The starting design was a 64-residue minibinder of three helices, modelled against a SigE family RNA polymerase sigma factor from Actinomycetes.

Target sequence: MTDQDAATAFTEYFAARQTWLRGVAYMLCQDWHRADDLLQTTAMRLYARWPRADRIENLDAYARKILVNTFLAEQRSPWWKRVIPHWENTDGAVEAPDPSDALDLRAALAALPPRQRATVILRYYDELSVLEVAEILGCAPGTVKSQTARALTALRRTLTDEDAAADLAPATFTLINSARTAVHVEGSKP

Starting binder sequence: MTEAERQRRRFLRLNIIIHVAALGGDPDPEALAERLLEEIKDMTDEEALAYAFRIIREEYEARQ

Folding the sequences together gives this model.
Amino acid sequence: MTDQDAATAFTEYFAARQTWLRGVAYMLCQDWHRADDLLQTTAMRLYARWPRADRIENLDAYARKILVNTFLAEQRSPWWKRVIPHWENTDGAVEAPDPSDALDLRAALAALPPRQRATVILRYYDELSVLEVAEILGCAPGTVKSQTARALTALRRTLTDEDAAADLAPATFTLINSARTAVHVEGSKP
Amino acid sequence: MTEAERQRRRFLRLNIIIHVAALGGDPDPEALAERLLEEIKDMTDEEALAYAFRIIREEYEARQ
């Protein structure tokens, strides 16, 4: 197999998974531009390893591992603090959530510590088992369980705290309450 | 299934699981989510969430 054949194979592989990986990247970053940068770095890193791809039993799991670990490594790097002016990095960049964003959970997910956010996204958005997440993150399954529990507790506080709920869009709160009291569902049995 | 439909499904699933976890007490939130996702596949996002949250609440209250 020539180097050109390997490049073609990589391009076909990544094109087939790009939309999926971009969705995961967006859920991690909560920002399409940062998600696209993360995806580009992931592609470059996967391609660097591509000559050994035939030794990888699960390429999708490997690609996802690169994506997630690249994301977590970037969250630990202080480079954005060095290049961002201090006044732009002050309270003016942190705004109250727009009520129209309540249904996509963006603000609540963005408020999670990065490792907790990655854990719940892998578990519930990407539908991975505890063991699969543990392999990606390089930790014990018990650590995945504890990080999941902490993330869900933090999200629960956002969803059930009446003071925090006043900061969330009223539509989210209304949907929860109206599901209890007024909705007649056609799929109900007679 | 299109990729847009797949992303919508992932978003709704995450939303359902988070709300089941917020109420607590459900032994298998993922099984409930899979059932609800099939029932809501032809609904709008607002209809789907309203329906799903009602079922989640009803099952939680039945366990109390």

Binder helix 1 made most of the contacts. Its L14 and I17 lay against target Y124, while N15, I18, H19 and A21 covered a nonpolar patch formed by target L105, L152, L155 and L159. At the edges, binder R9 and R13 formed salt bridges with target E127, and E30 of helix 2 paired with target R123. All structures and outcomes here were computed by comparing predicted complexes, and none was measured. Each trial changed the template, meaning the best design up to that point.

## Trial 1: Q7S/F11Y

Applied to the template, Q7S/F11Y was predicted to be binding-neutral and was not kept. In helix 1, Q7 had grazed target T19, G23 and Y125, and the shorter serine reached only T19. Y11 packed against target M27 in a shifted pose, whereas F11 had only brushed Y125.

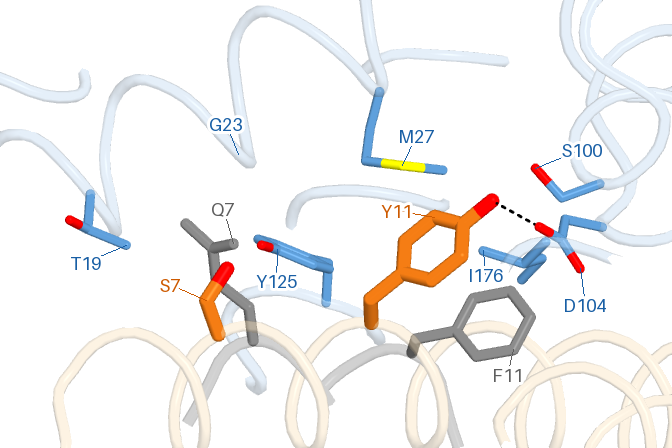
Q7S/F11Y near target T19, M27 and Y125, with old side chains gray, new ones orange and target residues blue. These views use one predicted model apiece and draw its polar contacts as dashes; the description keeps to bonds found in a majority of the models.

## Trial 2: L14E/R57Y

Our model suggested that L14E/R57Y hindered recognition of the target, and the pair was dropped. The variant could not be placed reliably. L14 had rested on target Y124, while R57 in helix 3 had no stable contact. Putting a carboxylate against an aromatic surface was the likelier cost, although neither change was tested alone.

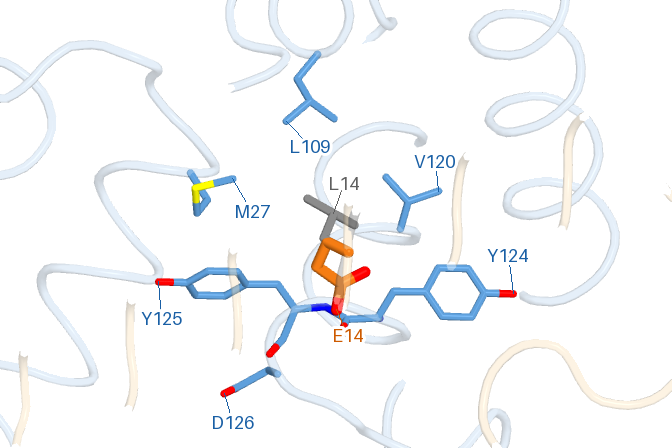
L14E laid onto the earlier pose, near target V120, Y124 and Y125.

## Trial 3: E34F/R54K

E34F/R54K seemed to diminish predicted affinity and was discarded. Neither E34 in helix 2 nor R54 in helix 3 had touched the target consistently, so the contacts did not explain why the variant lacked a dependable pose.

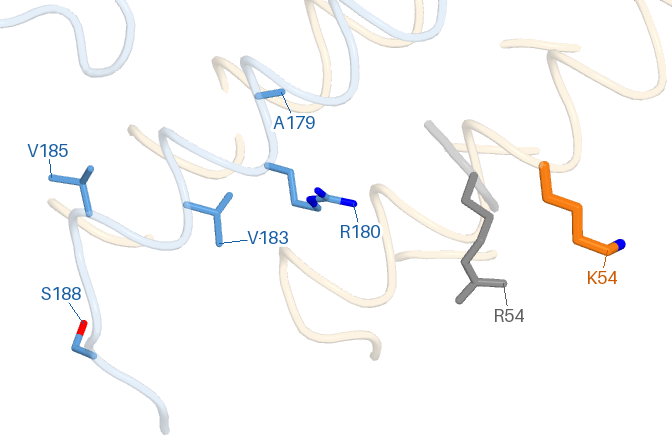
R54K near target A179, R180 and V183.

## Trial 4: E34Q/E61M

E34Q/E61M was computed to be binding-neutral, and the template stood. Q34 made no lasting contact, like the glutamate before it. The binder adopted a different pose in which M61 of helix 3 grazed target T19, with no apparent benefit.

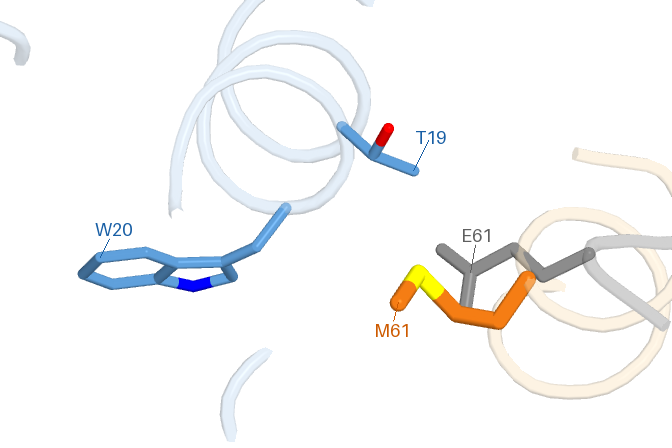
E61M near target T19 and W20, with the old binder laid onto the new pose.

## Trial 5: H19Y/Y51N

The model suggested that H19Y/Y51N had little effect on recognition, and it was not retained. The ring at binder position 19 moved from target L159 to L168, exchanging one leucine partner for another, and binder I18 picked up target L109. Position 51 in helix 3 had no regular partner before or after.

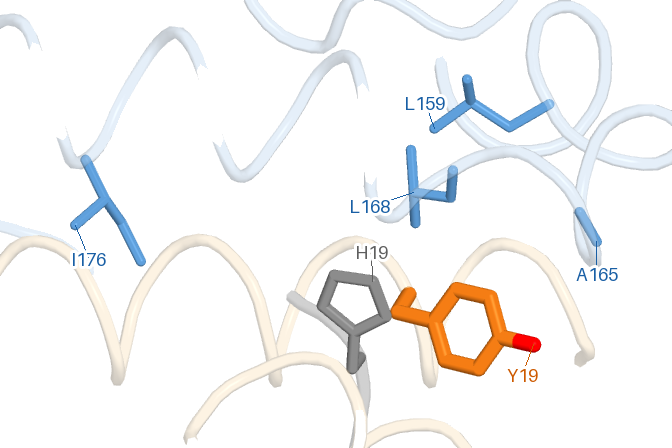
H19Y near target L159, L168 and I176.

## Trial 6: N15Q/K41R

N15Q/K41R appeared to enhance predicted affinity greatly, and the variant became the template. Q15, one methylene longer than asparagine, kept the packing on target L105 and added a hydrogen bond to target S178. R41 in helix 2 made only glancing contact with target E127.

The pose also shifted. Binder F11, L23 and P29 gained packing on target L105, A171 and L152, respectively, while binder R13 lost its hydrogen bond to the target Y124 backbone and its packing on E127. The wider nonpolar coverage may have mattered as much as the new hydrogen bond, and neither change could be credited alone.

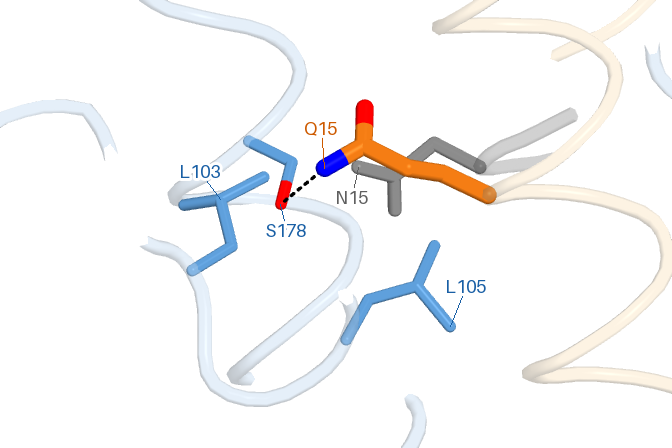
N15Q near target L103, L105 and S178.

## Trial 7: Q7E/E34A

Applied to the new template, Q7E/E34A was predicted to disfavor binding strongly and was rejected. No trustworthy pose emerged. Q7 had been hydrogen-bonded to the backbone of target T19, and glutamate lacks the amide donor such a bond probably required. Alanine at 34 also removed a side chain that had lightly touched target R123, Y124 and V130.

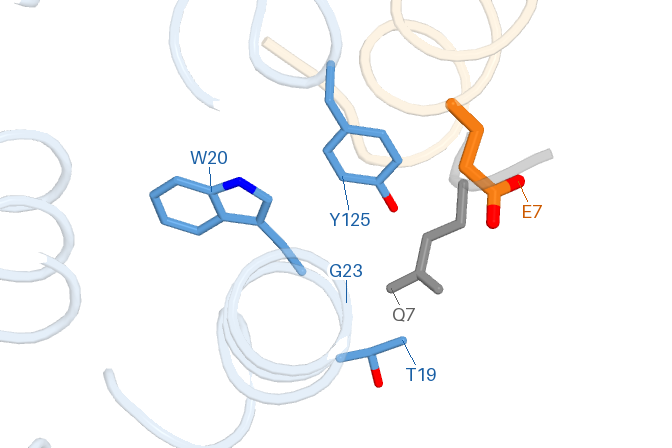
Q7E laid onto the earlier pose, near target T19, W20 and G23.

## Trial 8: E30I/E34W

Our model suggested that E30I/E34W severely hindered recognition, so it was dropped. E30 had formed a salt bridge with target K145 and packed against K145, T148 and A149. The changes stripped both negative charges from a stretch of helix 2 facing target K145 and R123, which plausibly explained why the binder found no reliable placement.

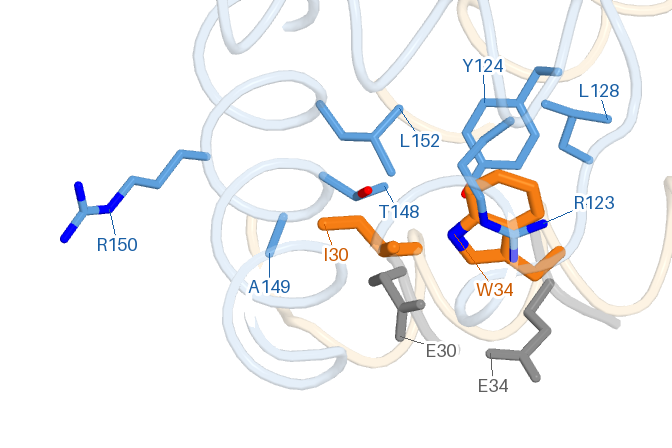
E30I/E34W laid onto the earlier pose, near target R123, Y124, T148 and A149.

## Trial 9: I18F/Y60M

I18F/Y60M seemed to diminish predicted affinity sharply and was not kept. I18 had sat against target L105 and L155, and Y60 of helix 3 against target L168. The variant's pose was uncertain. A rigid phenyl ring may have been too large for the space between the leucines, though losing the tyrosine could also have contributed.

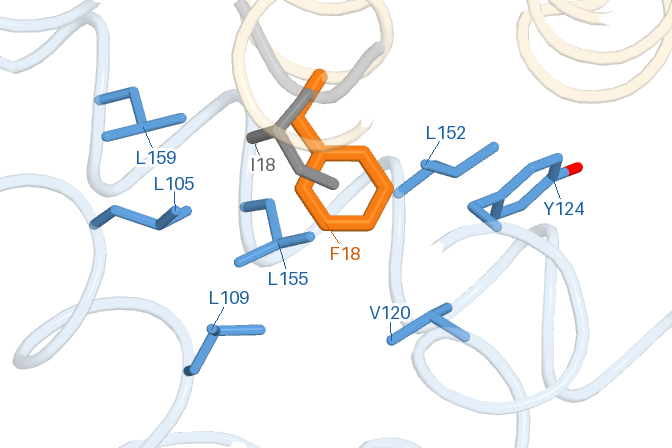
I18F among target L105, L109, L152 and L155.

## Trial 10: H19Q/L23Q

H19Q/L23Q was computed to disfavor binding heavily, and the template stayed. H19 had packed on target T174, and L23 on target R156, L159 and A171, but neither glutamine held a contact. As the pose shifted, binder Q7 and Q15 lost their hydrogen bonds and L14 left target L105. Flexible polar amides apparently suited this largely nonpolar surface poorly.

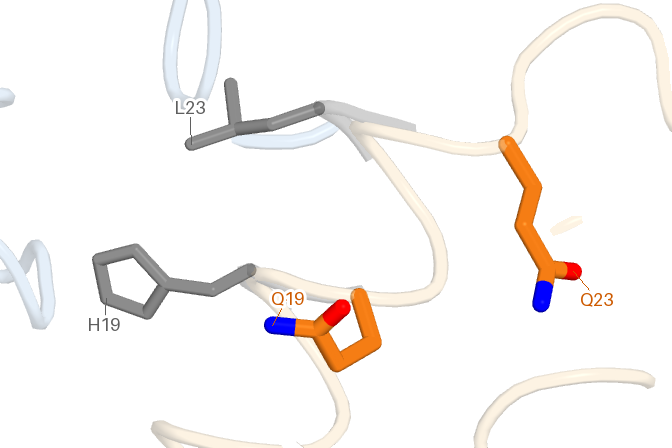
H19Q/L23Q with the old binder laid onto the new pose and no target residue close enough to be drawn.

## Trial 11: I16L/F53R

The model indicated that I16L/F53R enhanced recognition, and both changes were carried forward. L16 packed against target I176, where the isoleucine had only skimmed L175. In helix 3, F53 had covered target T172, L175 and I176, whereas R53 merely brushed A169.

In the shifted pose, binder R10 gained a salt bridge with target D126, but F11 and L14 left target L105 and Q15 lost its bond to S178. With so much given up, the contacts did not readily explain the improvement.

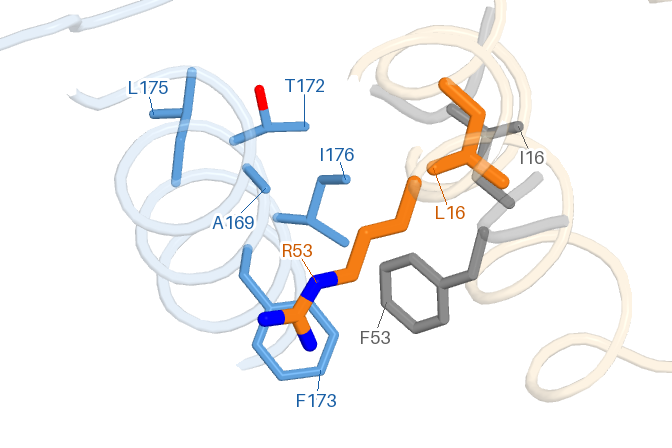
I16L/F53R near target A169, T172, L175 and I176.

## Trial 12: Q7F/I18Y

Q7F/I18Y appeared to reduce predicted affinity drastically and was discarded. The variant settled into no convincing pose. Q7 had been in only light contact with target T19, W20, G23 and Y125, while I18 still packed on target L105 and L155. As in trial 9, an aromatic ring at 18 may have crowded the leucines, this time bringing a hydroxyl among them too.

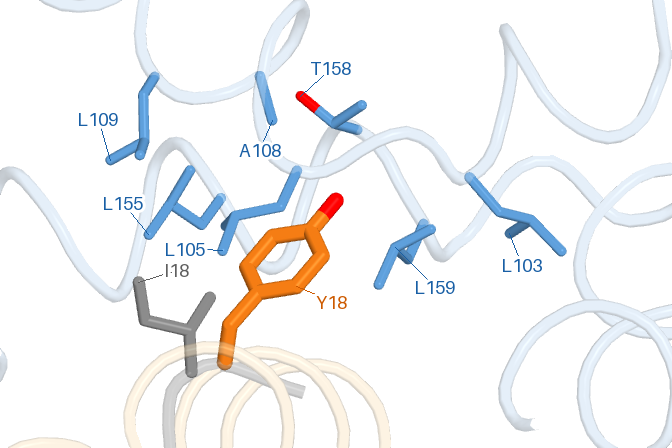
I18Y among target L105, L109, L155 and L159.

## Trial 13: R8M/Q15H

Applied to the template, R8M/Q15H was expected to disfavor binding strongly and was rejected. In helix 1, M8 gained packing on target R180, and H15 added target L175 to the existing L105 contact. Binder L14 also reached target I121, but E30 lost its salt bridge with target K145. That loss may have outweighed the added packing.

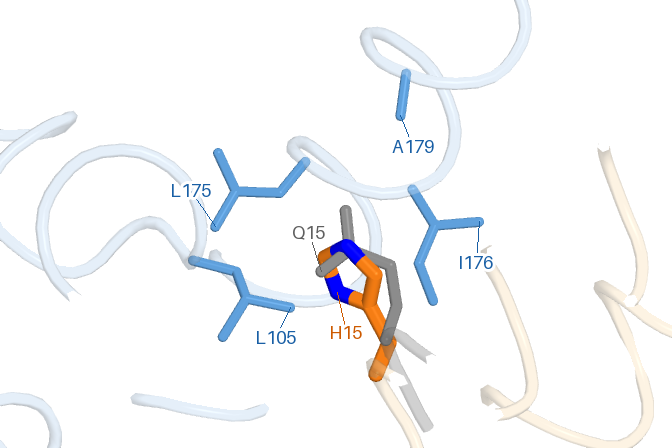
Q15H near target L105, L175 and I176.

## Trial 14: H19Y/D26N

Our model suggested that H19Y/D26N enhanced recognition, and the variant became the template. H19 had rested on target T172, whereas the larger tyrosine ring spanned target L159, L175 and I176. Binder F11 regained target L105, and A22 packed on target L152. Against this, loop residue 26 lost its backbone hydrogen bond to target R156, and binder R10 its salt bridge with target D126.

H19Y had been part of a neutral pair in trial 5, so any benefit from it probably depended on the intervening changes or on its partner.

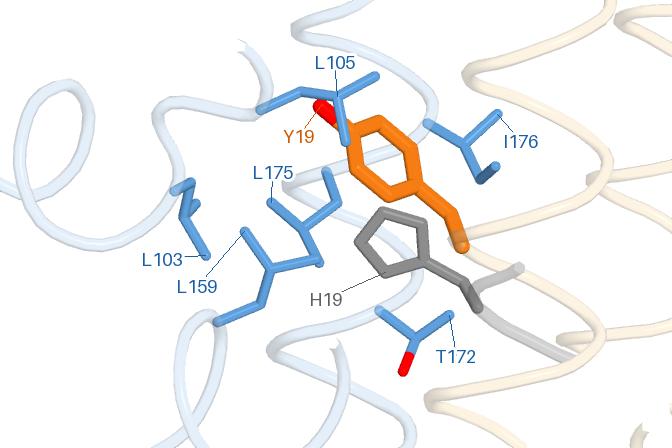
H19Y near target L105, L159, L175 and I176.

## Trial 15: R10Y/R53Y

R10Y/R53Y seemed to diminish predicted affinity markedly and was dropped. Y10 packed on target Y125 as the arginine had. In this template R53 packed on target F173 and hydrogen-bonded to N177. Y53 kept both, added target I176 and removed a positive charge from beside target R180. These contacts did not account for the decline.

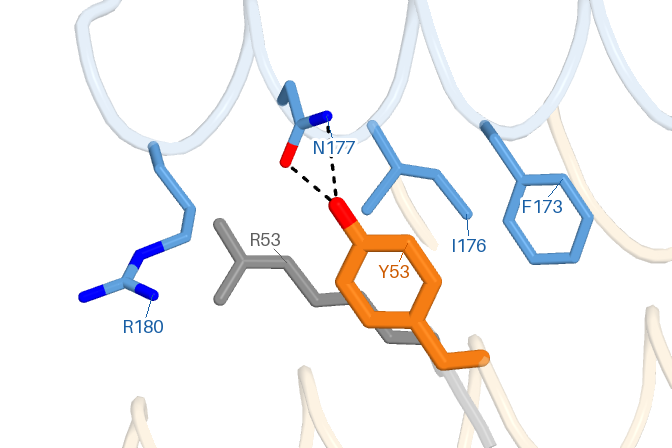
R53Y near target F173, I176, N177 and R180.

## Trial 16: Y19W/Y60F

Y19W/Y60F was predicted to disfavor binding strongly and was not retained. W19 kept target L159 but exchanged L175 and I176 for L168, and residue 60 moved from target A169 to V183. Binder E3, I18 and A22 lost their packing on target W20, L105 and L152, respectively. The bulkier indole may have displaced helix 1, though the hydroxyl removed at 60 could also have mattered.

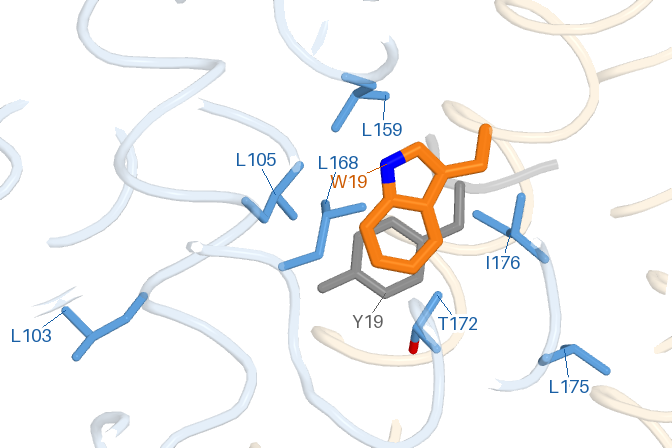
Y19W near target L159, L168, L175 and I176.

## Trial 17: A22V/R63F

The model indicated that A22V/R63F enhanced recognition, and both changes were kept. V22 retained the packing on target L152 and R156, and the backbones of binder A21, V22 and N26 all gained hydrogen bonds to R156. Binder F11 added target R106, while Y19 lost target I176.

Near the binder's C terminus, F63 had no stable contact, where the arginine had grazed target A165 and L168. The valine was therefore the likelier contributor, perhaps by seating the end of helix 1 more snugly, but it was not tested alone.

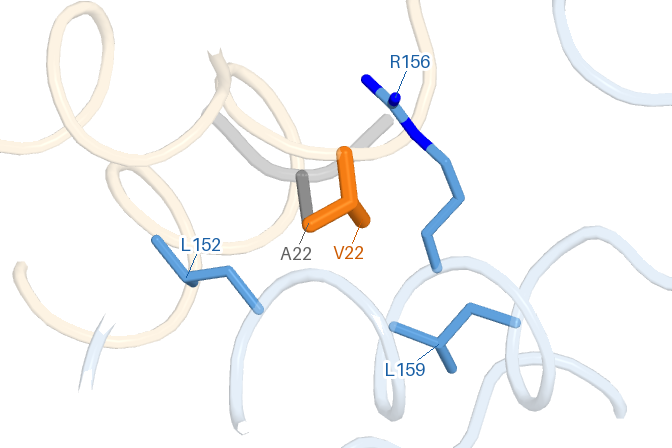
A22V near target L152, R156 and L159.

## Trial 18: L14Q/I18M

L14Q/I18M appeared to lower predicted affinity steeply and was rejected. L14 had packed on target L105, Y124 and Y125, and I18 on target L105 and L155. Replacing them with a polar amide and a flexible, unbranched chain left no credible pose, consistent with this patch preferring branched aliphatic side chains.

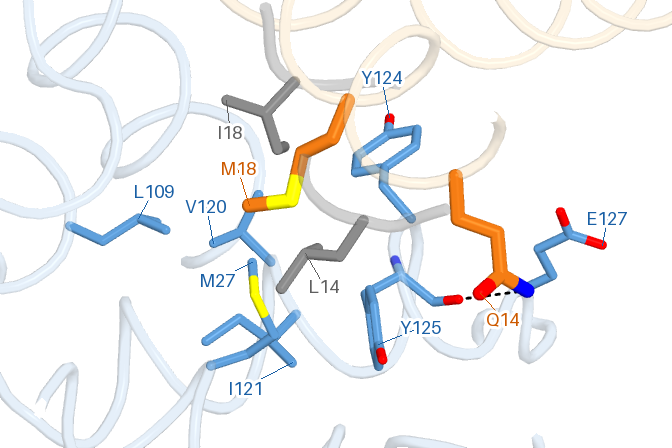
L14Q/I18M near target L109, V120, Y124 and Y125.

## The final design

The best design came from trial 17 and carried N15Q/I16L/H19Y/A22V/D26N/K41R/F53R/R63F. Its interface was modelled with confidence, and its predicted binding far exceeded that of the starting design.

Final binder sequence: MTEAERQRRRFLRLQLIIYVAVLGGNPDPEALAERLLEEIRDMTDEEALAYARRIIREEYEAFQ

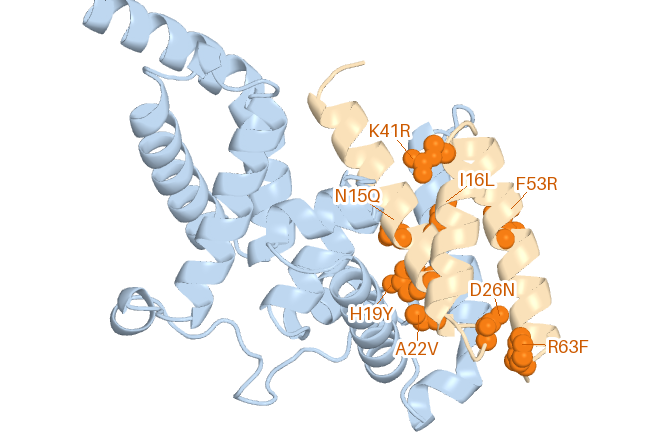
The final complex, with the target pale blue, the binder pale orange and side chains that differ from the start as orange spheres.

## What the predictions favored

The predictions favored a nonpolar face on helix 1. Binder F11, L14, Q15, I18 and Y19 gathered around target L105, with L14 and I17 on target Y124 and I18 on target L155. Tyrosine at 19 reached target L159 and L175 and hydrogen-bonded to the L105 backbone. A small branched residue at 22 fitted against target L152, and L23 packed on target T160 and T172.

Polar contacts framed this core. Binder Q7 bonded to the target T19 backbone, and the binder backbone at 21, 22 and 26 engaged target R156. Helix 2 supplied acidic partners, E30 for target K145 and E34 for target R123. On helix 3, L49 and R53 packed on target I176, and R53 bonded to target N177.

Because changes came in pairs, individual liabilities remained inferences. The predictions argued against polar residues at binder positions 14 and 23, aromatic residues or methionine at 18, glutamine or tryptophan at 19, and nonpolar replacements for E30 and E34. They also disfavored adding packing at the expense of the salt bridge to target K145.